The target is the ribonuclease P protein component from Candidatus Roizmanbacteria, possibly only one domain of it.

Target sequence: MLPKHYRLAGHRIPTLIRSGKRVSNHLVSLVYQPTCLPAGRQPTTITVIVPVRLSKKAVERNRTRRLLREAIHQHLAHLEHGYEVIVMARKILKDEKLTDILSDTTESLQNAGLLK

Starting nanobody, numbered sequentially along the chain: QVQLVESGGGSVQAGGSLRLSCAASGQTSSINTYGWFRQAPGKEREGVAALDSRFGLTYYADSVKGRFTVSLDNAKNTVYLQMNSLKPEDTALYYCAAGSGVISSRTGTFKADYWGQGTQVTVSA

Predicted complex (target, then binder):
């Protein structure tokens, strides 16, 4: 589970999905935008979404969400400040190892300019 | 402004081991990825192993998986390639490479900004 101060507020999700920038990789897509209104160095907030269309089974979606959160947890100290970020699953995770997930999310975050 | 200096190459009989070192100097704080490449005479240069220094992610070519290990000593800014169970096919000029790019999860390649001069590894039957 992600630490509380990194969690993107749920009410922000619809706006971010509507207007955010996007980067896609094999396992995840990112939707993101700056949160900084003036020059503030706001902490980046991030959440994981596993769309219902990927599986009707909540157990599969919950497991996928947990695995993605575990990988994102490794990135937290390396995130740039001042962003709102959604990590969107592109598929239900089955046989992927944590290192596969970490590699996909690292590449995604780097391509989005979200890693220090 | 990063310089890479390889060492540890040499000759060894098949089945033996060698450990290559690559000392990085200069403005190394911008380096995210280190890698080892090799080129045999008449062949194209190929990736052997790579390491992401931030997250400890590693990649190995299928031909060396299980036999070679890449590692990093952050205090010395030195990358190592431990080569075990060497085969004559491993004979090549081995290069250290480094850059700020990310290792592709699909191909294991990365954009290298800096290259060493290479160190020769020769494995005799």
């Amino acid at each position: 589970m992600l630490p509380k101060h990194y969690r993107l507020a749920g009410h922000r999700i619809p706006t971010l999905i509507r207007s955010g920038k996007r980067v896609s990789n094999h396992l995840v897509s990112l939707v993101y935008q700056p949160t900084c209104l003036p020059a503030g160095r706001q902490p980046t907030t991030i959440t994981v979404i596993v769309p219902v269309r990927l599986s009707k089974k909540a157990v599969e979606r919950n497991r996928t969400r947990r695995l993605l959160r575990e990988a994102i947890h490794q990135h937290l100290a390396h995130l740039e400040h001042g962003y709102e970020v959604i990590v969107m699953a592109r598929k239900i995770l089955k046989d992927e190892k944590l290192t596969d997930i970490l590699s996909d999310t690292t590449e995604s975050l780097q391509n989005a300019g979200l890693l220090k | 402004q990063v310089q890479l200096v390889e060492s540890g190459g040499g000759s060894v009989q098949a089945g033996g081991s060698l450990r290559l070192s690559c000392a990085a100097s200069g403005q190394t704080s911008s380096i995210n990825t280190y890698g080892w490449f090799r080129q045999a005479p008449g062949k194209e240069r190929e990736g052997v192993a790579a390491l992401d220094s931030r997250f400890g992610l590693t990649y190995y070519a299928d031909s060396v998986k299980g036999r070679f290990t890449v590692s990093l000593d952050n205090a010395k800014n030195t990358v190592y390639l431990q080569m075990n169970s060497l085969k004559p096919e491993d004979t090549a000029l081995y290069y250290c490479a480094a850059g700020s790019g990310v290792i592709s999860s699909r191909t294991g390649t990365f954009k290298a900004d800096y290259w060493g001069q290479g160190t020769q590894v020769t494995v005799s039957a």

Every structure and every outcome described here is computed by a model, and none has been tested at the bench.

L57H/V102T, made on the starting design, is likely a setback. In the parent, L57 in CDR2 lies against the target's T99, L102 and S103, while V102 in CDR3 covers the target's E107 and Q110. The model places neither H57 nor T102 reliably, so their new contacts can't be read. Both replacements are more polar than what they displace, but the contacts don't show which one does the damage, or how. The parent stays as it was.

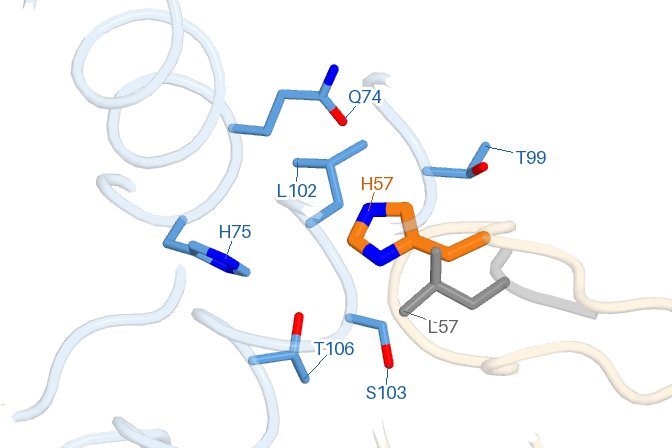
L57H in CDR2, with the old side chain in gray, the new one in orange and the target's Q74, H75, T99, L102, S103 and T106 in blue. Here and below, any dashes link polar atoms that lie close in one sampled model; the text follows the consensus of the predictions, so the two can differ.

According to the prediction, S104T/S105E makes the binder worse at holding the target. Both residues are in CDR3. S104 only grazes the target's E107, but S105 is busy: it rests against the target's S103 and hydrogen-bonds to E107 through both its side chain and its backbone. Neither new residue gets a trustworthy position. A plausible reason is that E105 brings a negative charge up to the target's own acidic E107. The two changes came together, so S104T may share the blame, and neither is kept.

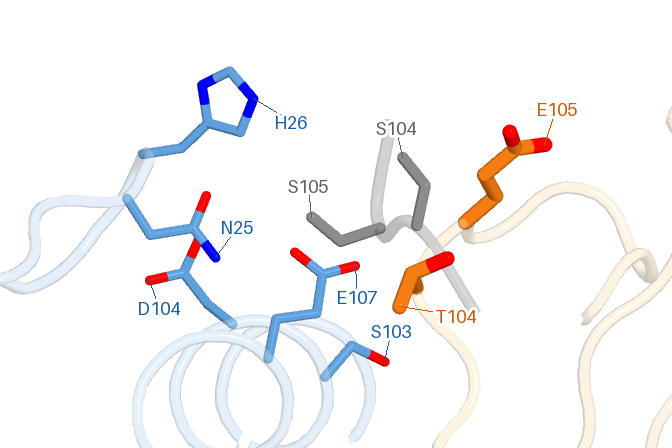
S105E and S104T in CDR3, beside the target's N25, H26, S103, D104 and E107.

The Y59R mutant, modelled in complex with the target, is seemingly a stronger binder. Y59, at the end of CDR2, has no lasting contact with the target in the parent. R59 forms a hydrogen bond to the target's S103. This is a single replacement, so the predicted gain belongs to it, and the new bond is the likely source. R59 is carried forward into the parent.

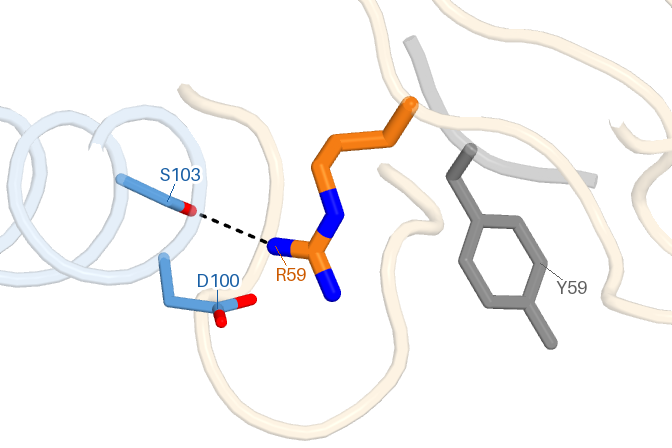
Y59R in CDR2, near the target's D100 and S103.

It would seem that D52E/L57G leaves affinity for the target where it was. Both positions are in CDR2. E52 settles against the target's T106, which D52 only brushes, while G57 keeps just a trace of leucine's contact with T99, L102 and S103. Around them, R54 swaps its bond to the target's Q110 for one to the backbone of K116, T58 gains hydrogen bonds to T99, and S105 comes away from S103. Gains and losses probably cancel. The parent is unchanged.

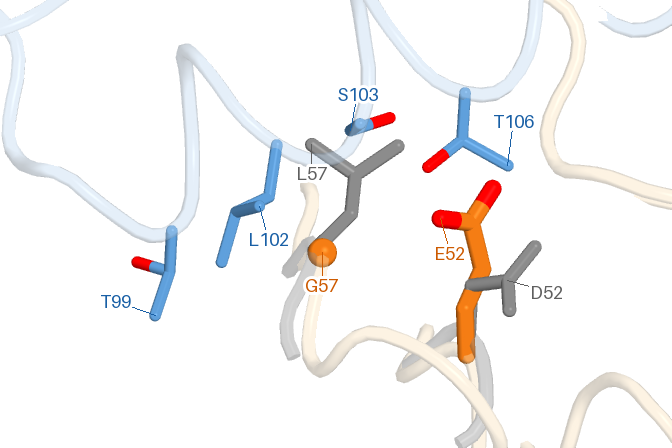
L57G and D52E in CDR2, with the old binder laid onto the new pose, near the target's T99, L102, S103 and T106.

Carrying S53T/V102F, the binder is probably weaker than the parent. S53 in CDR2 has no steady contact with the target, and neither does T53. In CDR3, F102 still covers the target's E107 and Q110 and extends to N111, while the backbone of S100 picks up a hydrogen bond to Q110. On paper the interface has grown, so the contacts don't explain the predicted loss. Both replacements are dropped.

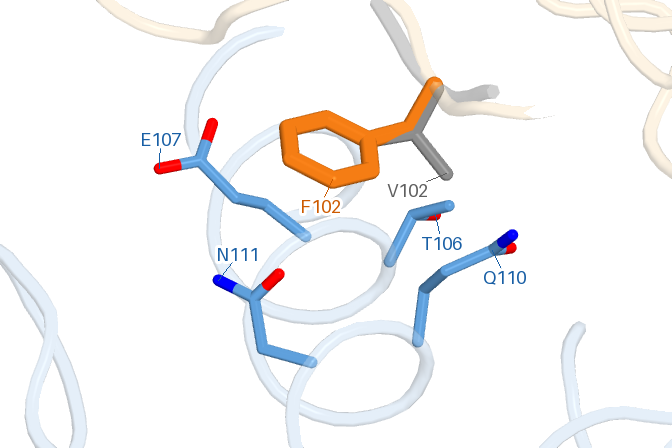
V102F in CDR3, facing the target's T106, E107, Q110 and N111.

F55G/S104M is expected to weaken the complex with the target, and by a lot. In the parent, F55 in CDR2 spreads over the target's Q74, H75, H78, T106 and L115, a broad patch for one side chain. S104 in CDR3 merely skims S103 and E107. The model isn't sure where either new residue goes. Glycine has no side chain with which to cover that patch, which probably accounts for much of the drop, though S104M was never tried alone. F55 and S104 stay.

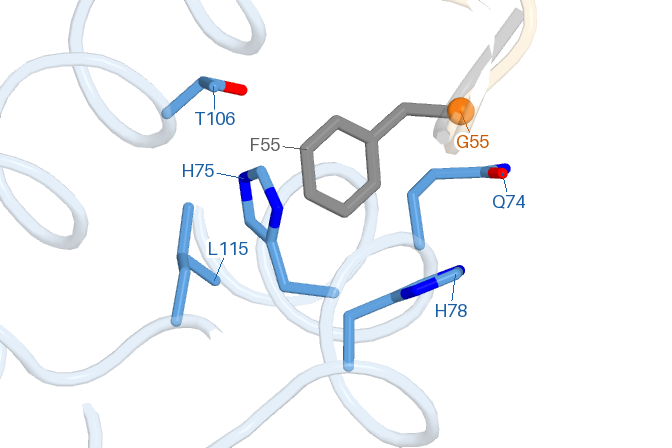
F55G in CDR2, with the mutant laid onto the parent's pose, around the target's Q74, H75, H78, T106 and L115.

S105W is likely a large setback. It is a lone replacement, so the predicted loss is its own. S105 still sits against the target's S103 and bonds to E107 through side chain and backbone, whereas W105 has no dependable placement. Tryptophan is far bulkier than serine, and there is probably too little room for it here. The parent keeps S105.

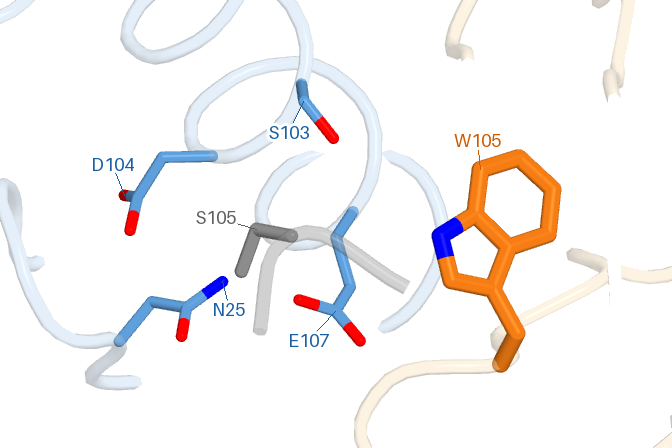
S105W in CDR3, with the mutant laid onto the parent's pose, near the target's N25, S103, D104 and E107.

According to the prediction, I103H/S105K makes the binder much worse at holding the target. I103 in CDR3 has only a glancing contact with the target's S103, while S105 makes the contacts already described. Neither H103 nor K105 is positioned with any certainty. Lysine's positive charge might have been expected to suit the acidic E107, so its charge alone doesn't account for the result; its length may. From this pair, the share due to each replacement can't be told, and neither is kept.

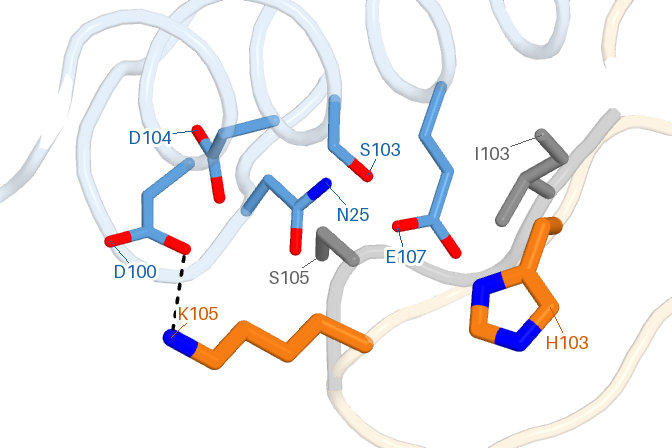
S105K and I103H in CDR3, near the target's N25, D100, S103, D104 and E107.

The S105K mutant, modelled in complex with the target, is seemingly a much weaker binder too. Here I103 is left alone, so lysine at 105 is enough by itself to cause a large predicted loss. Its pose is again unreliable. The likeliest reading is that a long side chain can't replace a small one that sits close to S103 and bonds to E107. The parent is unchanged.

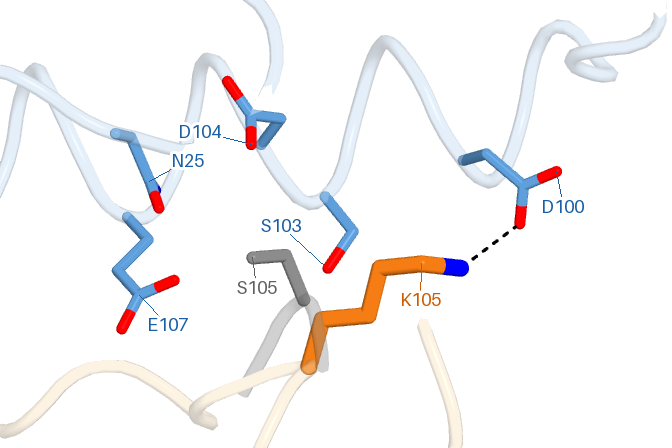
S105K alone in CDR3, near the target's N25, D100, S103, D104 and E107.

It would seem that D52R/L57F leaves affinity for the target much lower. D52 lightly touches the target's T106, and L57 lies against T99, L102 and S103. Neither R52 nor F57 can be located with confidence. Arginine reverses the charge at 52 and phenylalanine adds bulk at 57; either could be at fault, and the pair doesn't separate them. D52 and L57 remain.

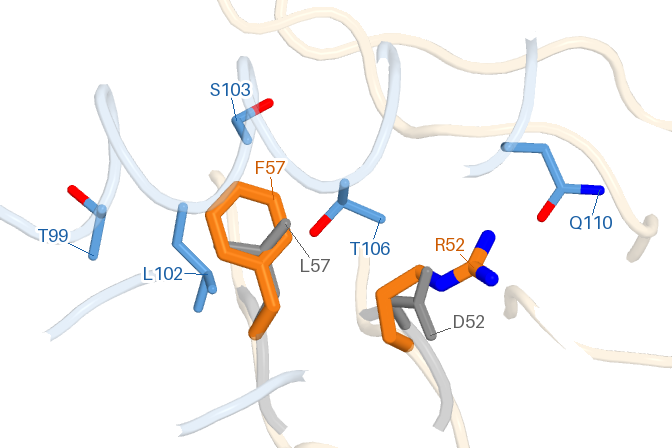
L57F and D52R in CDR2, with the mutant laid onto the parent's pose, near the target's T99, L102, S103, T106 and Q110.

Carrying S105G/R106I, the binder is probably far weaker than the parent. S105 holds the target's S103 and E107, and its CDR3 neighbor R106 lies against H26 and hydrogen-bonds to it. The poses of G105 and I106 are both doubtful. Neither new side chain can form a hydrogen bond, which probably costs the binder at both places. The parent keeps both residues.

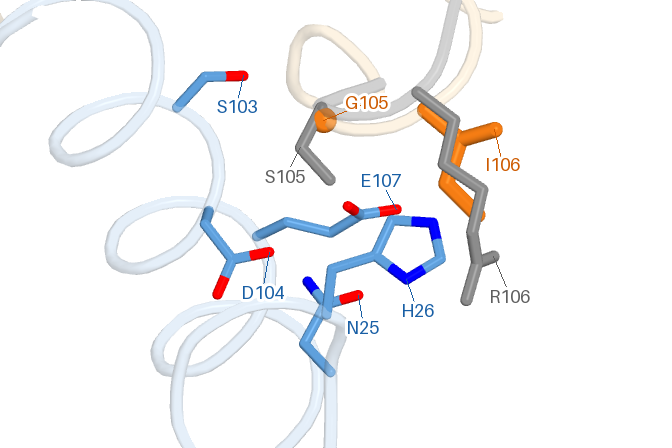
S105G and R106I in CDR3, near the target's N25, H26, S103, D104 and E107.

R54K/V102F is expected to weaken the complex with the target considerably. R54 in CDR2 rests on the target's H78 and hydrogen-bonds to Q110; V102 covers E107 and Q110. The model commits to no position for K54 or F102. Lysine keeps the positive charge but offers fewer hydrogen-bonding groups than arginine, which may matter at Q110. V102F was also in an earlier mutant with a smaller predicted loss, so R54K may add to the harm. Neither is kept.

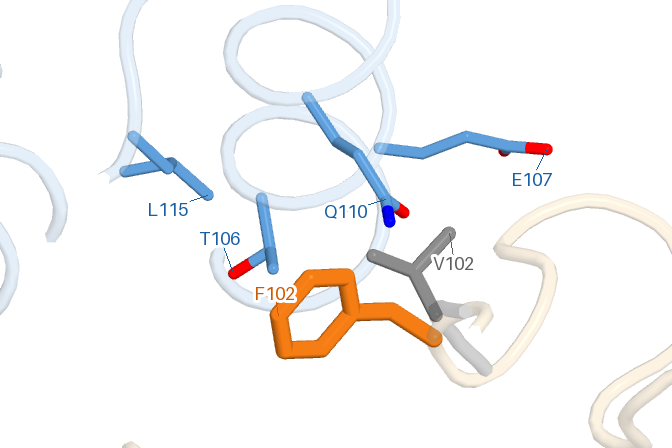
V102F in CDR3, near the target's T106, E107, Q110 and L115.

R59Y/G108L is likely a large setback. The first replacement undoes the arginine gained earlier, and with it the hydrogen bond to the target's S103. G108 in CDR3 has no steady contact with the target. Neither new residue is placed convincingly. Losing R59 should cost something, but the predicted drop looks larger than that step alone, so G108L may contribute, in a way the contacts don't reveal. R59 and G108 stay.

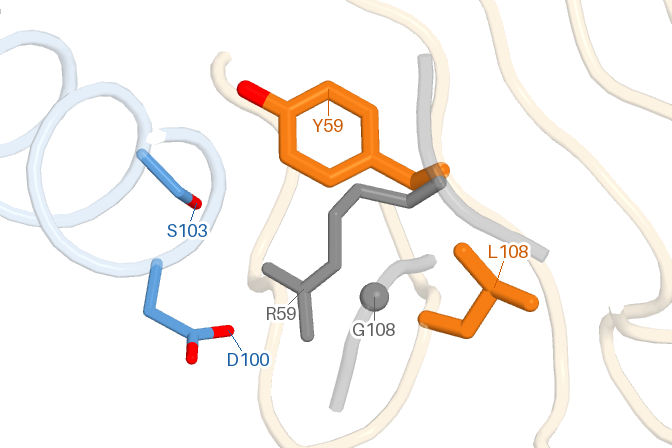
R59Y in CDR2 and G108L in CDR3, with the target's D100 and S103.

According to the prediction, L57N/V102S makes the binder better at holding the target. N57 keeps leucine's contact with the target's T99 and L102 and adds a hydrogen bond to S103, while S102 still covers E107 and Q110. Nearby, the backbone of T58 bonds to T99, and the side chain of S105 turns from E107 to D104, leaving S103. R59 gives up its bond to S103. Asparagine's polar side chain probably helps by bonding where leucine could not, but V102S isn't separated from it. Both are carried forward.

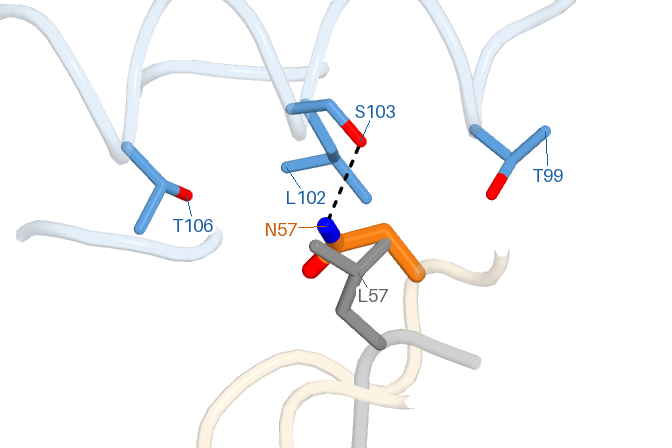
L57N in CDR2, near the target's T99, L102, S103 and T106.

The N32Y/S105G mutant, modelled in complex with the target, is seemingly a much weaker binder. N32 in CDR1 makes slight contact with the target's Q110. S105 now bonds to D104 through its side chain and to E107 through its backbone. Y32 and G105 are both poorly defined in the model. Glycine removes the hydroxyl that reaches D104, a probable part of the loss; the effect of Y32 is unclear. The parent stays.

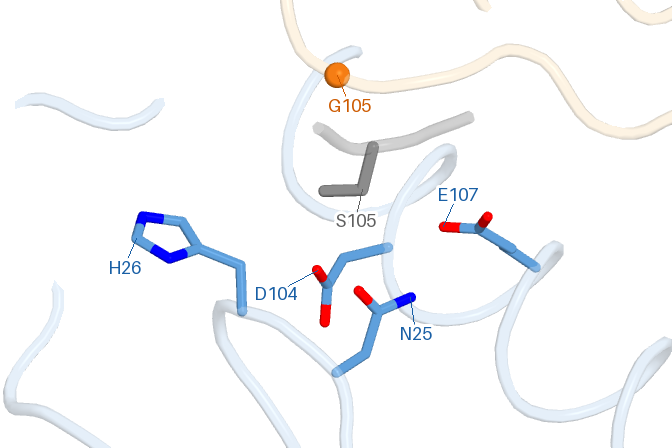
S105G in CDR3, with the mutant laid onto the parent's pose, near the target's N25, H26, D104 and E107.

It would seem that S102V/I103F leaves affinity for the target higher. V102 returns to its original identity and covers the same E107 and Q110 as S102 did. F103 lies squarely against the target's S103, which I103 only skirted. S105 shifts as well: its side chain leaves D104, bonds to N25 and E107, and rests on S103 again. The larger aromatic ring at 103 probably helps by filling more space, though the pair was tested only together. Both join the parent.

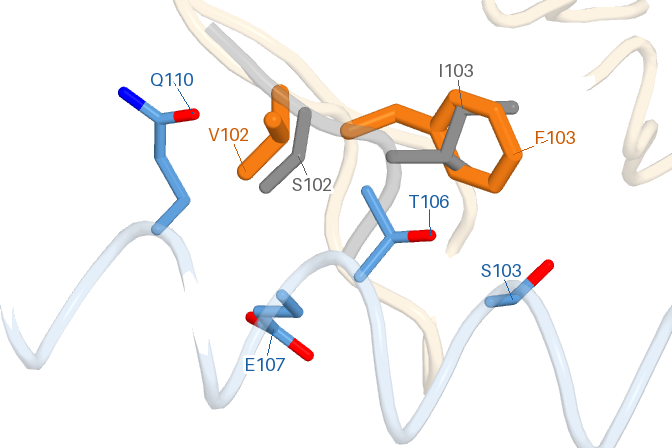
S102V and I103F in CDR3, near the target's S103, T106, E107 and Q110.

Carrying R54S/N57S, the binder is probably far weaker than the parent. R54 bonds to the target's Q110, and N57 bonds to S103 while lying against T99 and L102. Neither serine is confidently modelled. Both are shorter than the residues they replace and probably can't reach as far, though the share due to each is unknown. R54 and N57 remain.

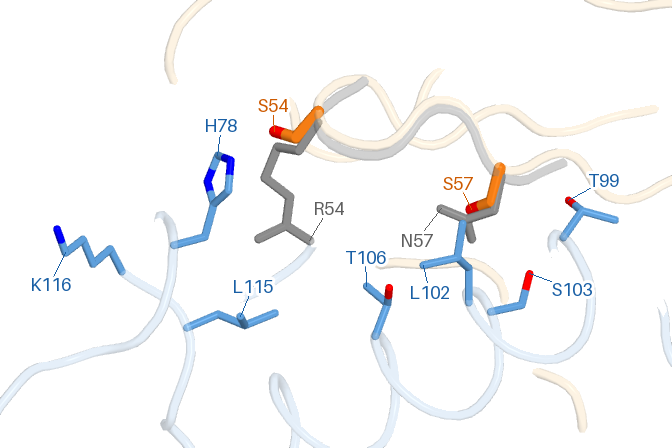
N57S and R54S in CDR2, with the mutant laid onto the parent's pose, near the target's H78, T99, L102, S103, T106, L115 and K116.

The best design overall is therefore the parent left standing, which differs from the start by L57N, Y59R and I103F and is predicted to bind far more strongly: QVQLVESGGGSVQAGGSLRLSCAASGQTSSINTYGWFRQAPGKEREGVAALDSRFGNTRYADSVKGRFTVSLDNAKNTVYLQMNSLKPEDTALYYCAAGSGVFSSRTGTFKADYWGQGTQVTVSA

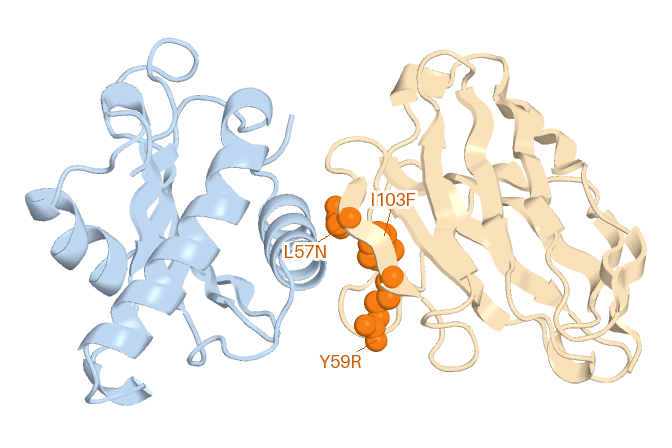
The whole final complex, with the target in pale blue, the binder in pale orange and the side chains that differ from the start as orange spheres.

What this target wants, as far as the predictions go, is a CDR2 and a CDR3 that each do a distinct job. In CDR2, they favor a large aromatic at 55 to cover the target's Q74, H75, H78, T106 and L115, and arginine at 54 to bond to Q110; lysine and serine there both appeared in much weaker mutants, though never alone. At 57, asparagine looks best, touching T99 and L102 while bonding to S103. Histidine, phenylalanine and serine fared poorly in pairs, and glycine came out even, so polarity alone isn't the rule. Arginine at 59 is favored on its own evidence, even though its bond to S103 is absent from the final model.

In CDR3, position 105 is the strictest. It wants serine, small and able to hydrogen-bond: tryptophan and lysine each fail alone, and glutamate and glycine fail in pairs. Valine at 102 serves well against E107 and Q110; serine was tolerated in an improved mutant, while phenylalanine appeared only in weaker ones. Phenylalanine at 103 is favored, with the caveat that it arrived alongside S102V. The predictions advise against bulk or a long charged chain at 105, against stripping the side chain from 55, and, more tentatively, against reversing the charge at 52 or altering R106 and G108.